Fitting a minibinder to a Flavobacteriales toxin

The site on this Flavobacteriales toxin mixes three kinds of chemistry: hydrophobic helix faces that need covering, charges of both signs around them, and a strand edge offering backbone hydrogen bonds. A 64-residue minibinder has to suit them all at once. Every structure and binding outcome here comes from computation, and none has been measured.

Toxin sequence: MRLIVSRAAADDLEGIWLYTVEHWSVEQADRYVRLILDAFDRIKRDPGAGKTFGHVRLGYLGLKAGSHVVFYRPDHTDRTIEIIRVLHGRMDPESRLKP

Starting binder: MSPTELLIVARAARKDGTGLELVFLTAPRPSDDDEEEYARKVLRENGYNVDDTTPVEVLEVKEQ

Co-folded model of the target and the binder:
Amino acid sequence: MRLIVSRAAADDLEGIWLYTVEHWSVEQADRYVRLILDAFDRIKRDPGAGKTFGHVRLGYLGLKAGSHVVFYRPDHTDRTIEIIRVLHGRMDPESRLKP
Amino acid sequence: MSPTELLIVARAARKDGTGLELVFLTAPRPSDDDEEEYARKVLRENGYNVDDTTPVEVLEVKEQ
Repeated sequence: MRLIVSRAAADDLEGIWLYTVEHWSVEQADRYVRLILDAFDRIKRDPGAGKTFGHVRLGYLGLKAGSHVVFYRPDHTDRTIEIIRVLHGRMDPESRLKP
Repeated sequence: MSPTELLIVARAARKDGTGLELVFLTAPRPSDDDEEEYARKVLRENGYNVDDTTPVEVLEVKEQ
């Protein structure tokens, strides 16, 4: 399936790198961002890898990547997977994933 | 179908020899070019020192 990243998710990824550089190191930030990118590859190979999350949004899945969750939506009609957001596990996904 | 562009992610040093960093750039999708080769060209045009062996990650991103 074709993997497409939302602008919000692209911004999330860059923000995660910047935050991690500020609090740890460039090397640790690069490894952590790589871990998240590996999760994108896993989602592309296995769109069912994530878990549904209750009342947030039907059709959305979340796959844990370190301290973050990659929120995504497979669309089998279009044969695409959209990466919606990459949010820290302590964030409220309901407020962040509203249309 | 919504138009898309590329997000290019690579670890590269600037041509002035300062340290390595993870670079995030967006660029228009090429019509017929190899995406990795195109990504390296965009990085070089933006002042980064990359060669044919520099690892690059290329992601498709929604426009606007």

Each variant makes three replacements in the reference, the best binder so far. Residues belong to the binder unless identified as the toxin's.

The first variant combines T4Y, E60D and K62W. T4 only grazes the toxin, while E60 and K62, on the binder's third strand, pair with the backbone of toxin V5 and form salt bridges to toxin R2 and E82, respectively. It ranks lower. No reliable pose emerges, so the cause is unclear.

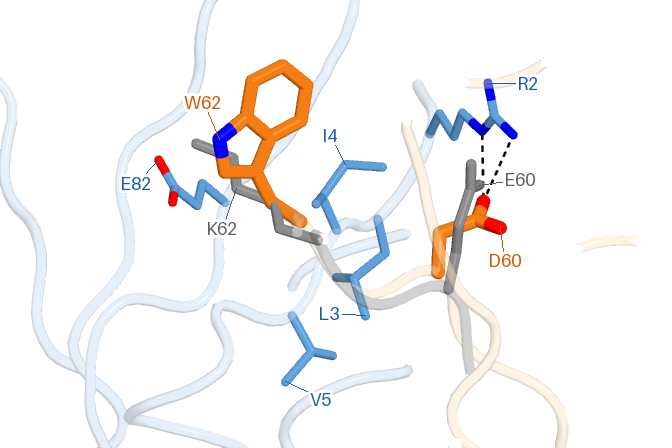
K62W and E60D near toxin R2, V5 and E82, with old side chains gray, new ones orange and toxin residues blue. Only one of the repeated predictions is pictured each time, with dashes for its possible hydrogen bonds; the description keeps to bonds found in a majority of the models.

Next come L7V, L22E and V61A. L7 brushes toxin A10, second-strand L22 rests on toxin W17 and V33, and V61 meets toxin V5 and R7. The variant ranks far worse, with no trustworthy pose. Putting a charge against a hydrophobic patch is one plausible cost.

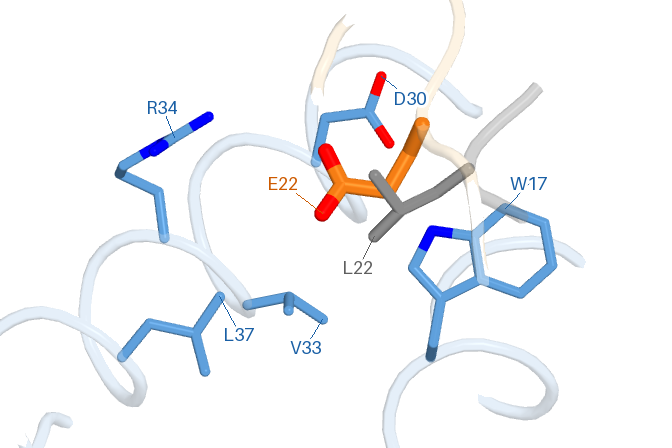
L22E beside toxin W17, D30 and V33.

F24A, E60L and K62T alter both salt-bridging strand residues and the ring that covers toxin L13, E14 and W17. The predicted effect is negative. Backbone pairing survives, but both bridges go and A24 reaches only toxin W17, so lost charge pairing and lost coverage may both matter.

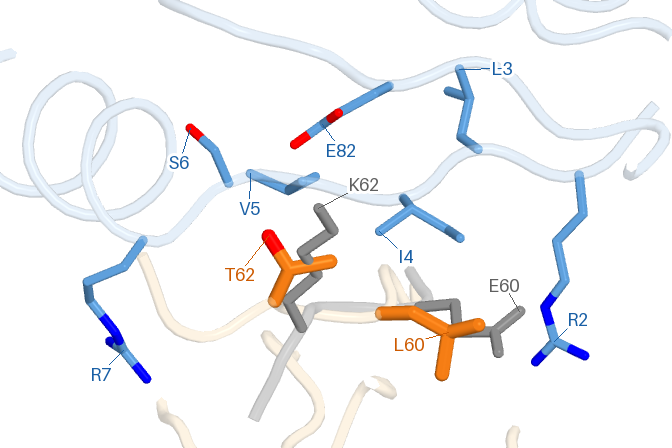
K62T and E60L along toxin R2 to R7, with toxin E82.

E21V, R29Y and L59K replace a contact with toxin W17, a loop charge near toxin R2, and a leucine lying on toxin V5 and F40. This variant scores far below the reference. Its pose is uncertain, though burying lysine at 59 would probably be costly.

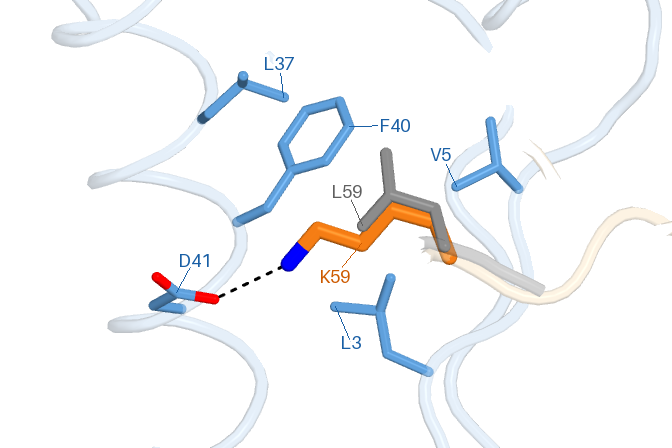
L59K near toxin V5, L37 and F40.

L7R, E21Q and E57D change the light touch on toxin A10, the contact with toxin W17, and an acid that rests on toxin L37 near the like-charged toxin D41. The variant ranks higher and becomes the reference. Binder R7 bridges to toxin D11 and E14 and hydrogen bonds to the backbone of toxin A10, while the shorter D57 pairs with toxin R34. Q21 makes only faint contact. Better charge matching likely helps, though no replacement is tested alone.

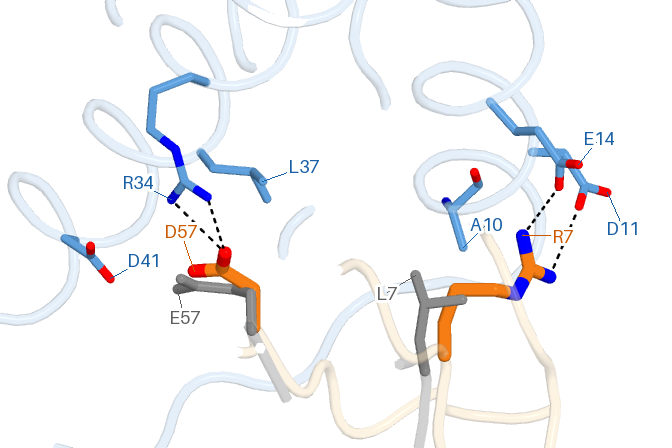
L7R and E57D with toxin A10, D11, E14, R34, L37 and D41.

D57Q, K62V and Q64L remove the partners of toxin R34 and E82 and change a tail residue that skims toxin R7. The modelled interaction gets weaker. Q57 hydrogen bonds to toxin D41 and L64 meets toxin S6, apparently too little to repay two salt bridges.

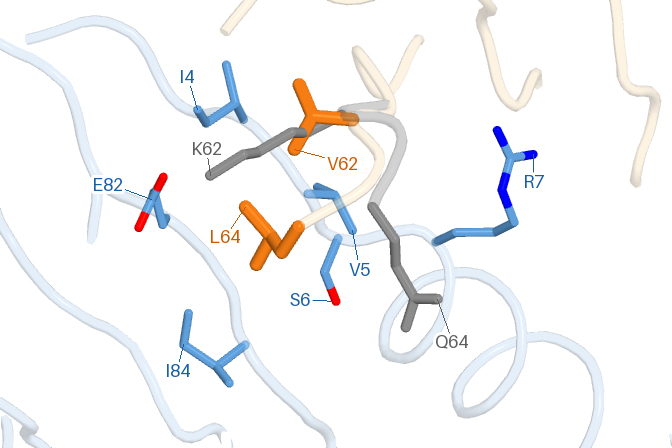
K62V and Q64L near toxin I4, S6, R7 and E82.

P3W, R11Y and E60M replace a contact with toxin I4 and the bridges to toxin D30 and R2. The ranking is essentially unchanged, and the reference stays. W3 hardly touches the toxin, but Y11 and M60 lie against the former charge partners. Those two bridges may be dispensable when other contacts substitute.

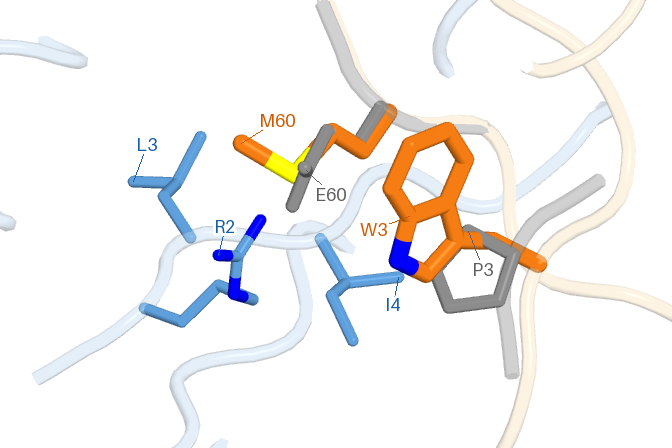
E60M and P3W beside toxin R2, L3 and I4.

R7W, Q21E and E60M change the arginine between toxin D11 and E14, a faint contact near toxin W17, and the partner of toxin R2. The result ranks worse. W7 meets toxin A10, L13 and E14 but cannot form salt bridges, and E21 has no steady contact. Since E60M appeared in a neutral variant, suspicion falls on the other two.

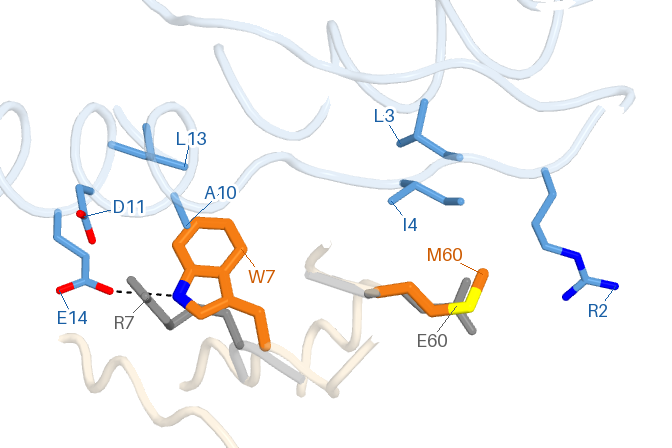
R7W and E60M with toxin R2, I4, A10, D11, L13 and E14.

L20F, Q21N and L22A alter two marginal contacts and the leucine on toxin W17, D30 and V33. The predicted effect is strongly negative. Positions 21 and 22 lose steady contact and F20 only grazes toxin V26, suggesting that alanine is too small to hold this patch.

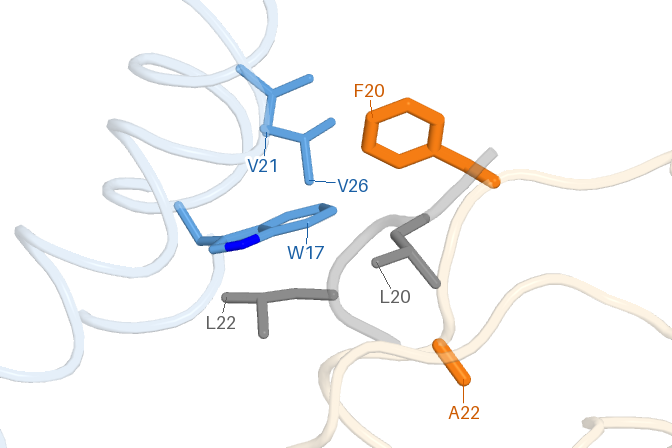
L22A and L20F near toxin W17, V21 and V26, with the old binder overlaid on the new pose.

P3A, L25V and R29K involve a proline on toxin I4, a leucine with no steady contact, and the positive charge near toxin R2. The variant scores above the reference and takes its place. A3 barely reaches the toxin, V25 stays out of contact and K29 remains near a like charge. Q64 now rests on toxin R7, but the contacts do not really explain the gain.

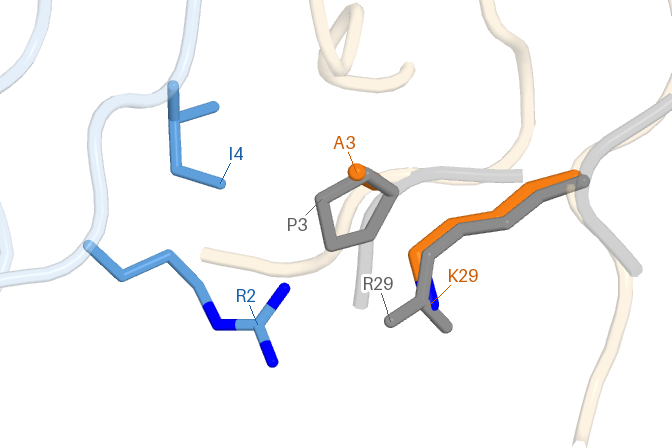
R29K and P3A near toxin R2 and I4.

F24W, K62E and Q64M change the ring on toxin L13, E14 and W17, the bridge to toxin E82, and that tail contact. The modelled interaction gets much weaker. W24 keeps the ring's contacts and adds toxin V33, but M64 loses touch and E62 faces the acidic toxin E82. Repulsion there is a likely contributor.

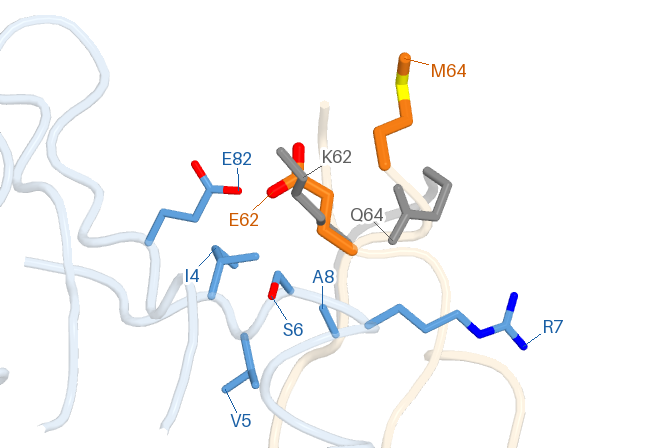
K62E and Q64M near toxin V5, R7 and E82.

Q21W, F24R and E60Q replace two residues touching toxin W17 and the partner of toxin R2. This combination ranks far lower. R24 bridges to toxin D11 and E14 but abandons the hydrophobic patch, and L22 loses toxin D30 and V33. New salt bridges seem a poor trade for that packing.

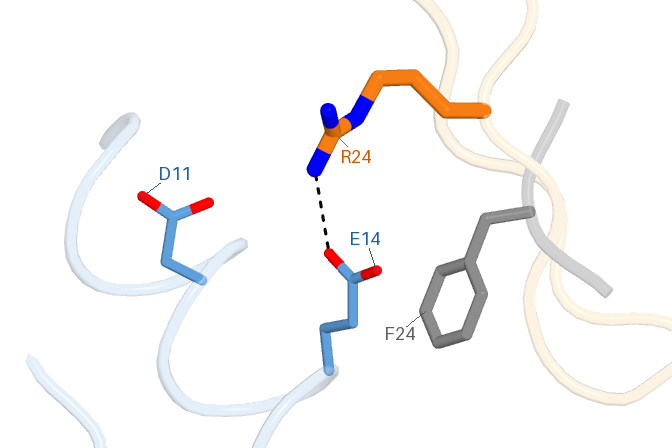
F24R with toxin D11 and E14, the old binder overlaid on the new pose.

M1W, D57L and E60K change residues that meet toxin E82, R34 and R2, respectively. The variant scores well below the reference. W1 shifts to toxin I4, L57 keeps toxin L37 without a salt bridge, and K60 sits near toxin R2. Losing one attraction while reversing another probably hurts.

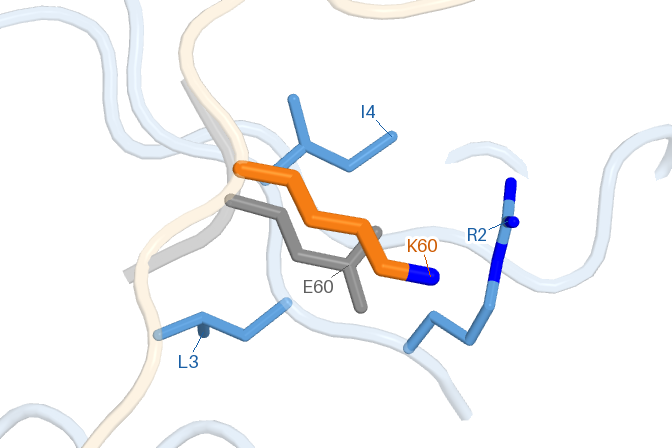
E60K beside toxin R2, L3 and I4.

L22H, E60Q and Q64N alter the leucine on toxin W17 and V33, the bridge to toxin R2, and the contact with toxin R7. The outcome ranks far worse. Yet H22 keeps the leucine's contacts, and the new side chains hydrogen bond to toxin D30, R2 and R7, respectively. Contacts alone do not explain this, though burying a polar ring may be expensive.

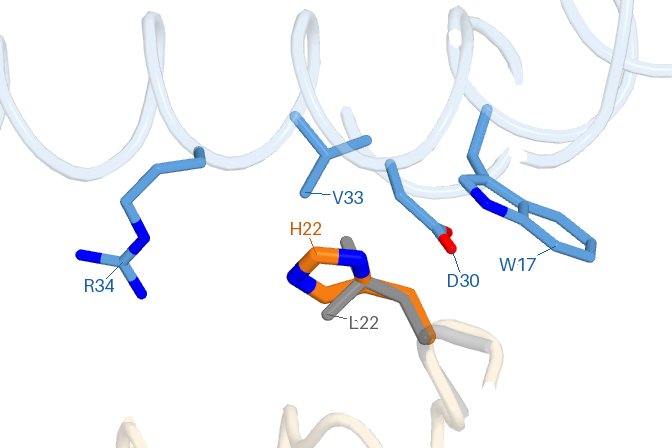
L22H among toxin W17, D30, V33 and R34.

R7F, L22K and D57K replace the partners of toxin D11, E14 and R34, along with the same leucine. The predicted effect is large and negative. The lysines bridge to toxin D30 and D41, but K22 loses toxin V33 and F7 touches only toxin A10. The new pairs apparently cannot offset the lost bridges and packing.

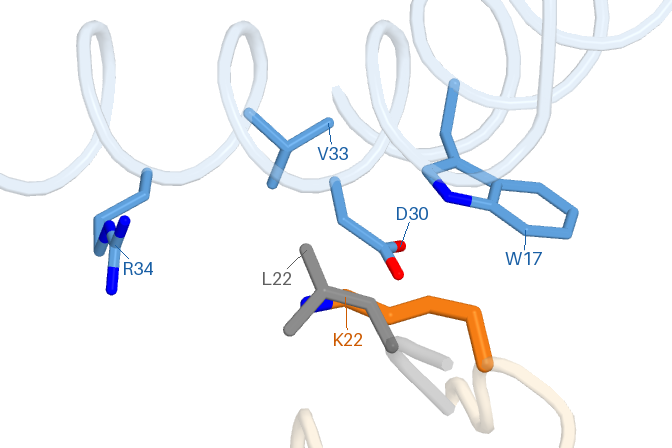
L22K among toxin W17, D30, V33 and R34.

R7L, D57E and K62A restore two starting residues and trim a lysine, changing the side chains that bridge to toxin D11, E14, R34 and E82. The variant ranks lower. All those bridges vanish, and E57 remains near toxin D41. Glutamate keeps aspartate's charge, so length probably matters at 57.

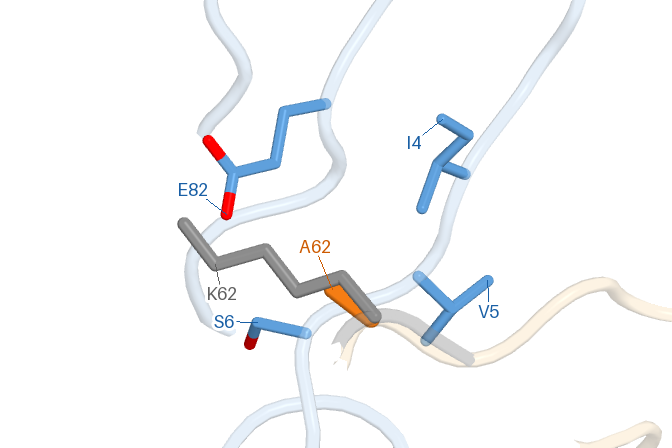
K62A near toxin I4, V5, S6 and E82.

The best design carries L7R, E21Q and E57D together with P3A, L25V and R29K. It ranks far above the start, with a confidently predicted interface.

Final binder: MSATELRIVARAARKDGTGLQLVFVTAPKPSDDDEEEYARKVLRENGYNVDDTTPVDVLEVKEQ

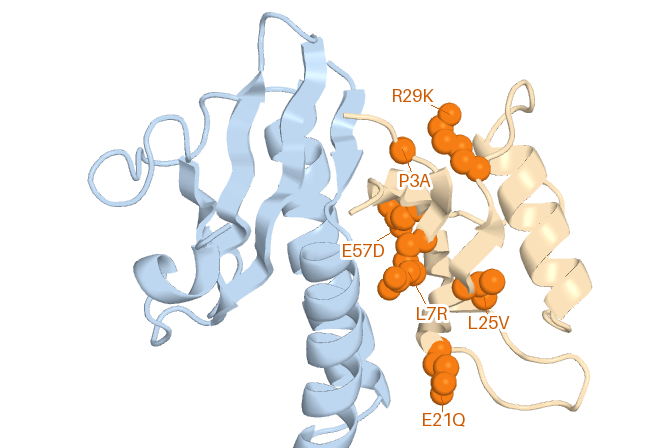
The final complex, toxin pale blue and binder pale orange, with side chains that differ from the start as orange spheres.

For this toxin, the predictions favor a hydrophobic center ringed by matched charges, although the grouped replacements make each position's role an inference. The center uses L22 on toxin W17 and V33, F24 on toxin L13 and W17, and L59 on toxin V5, L37 and F40. Binder positions 60 and 62 pair with the backbone of toxin V5. Around these, the predictions favor arginine at 7 for toxin D11 and E14, a short acid at 57 for toxin R34, and lysine at 62 for toxin E82. Positions 11 and 60 appear more forgiving. They disfavor shrinking the central side chains or making them polar, enlarging F24, and placing like charges opposite toxin R2 or E82 at 60 and 62, and they do not reliably reward an extra polar contact that costs hydrophobic coverage.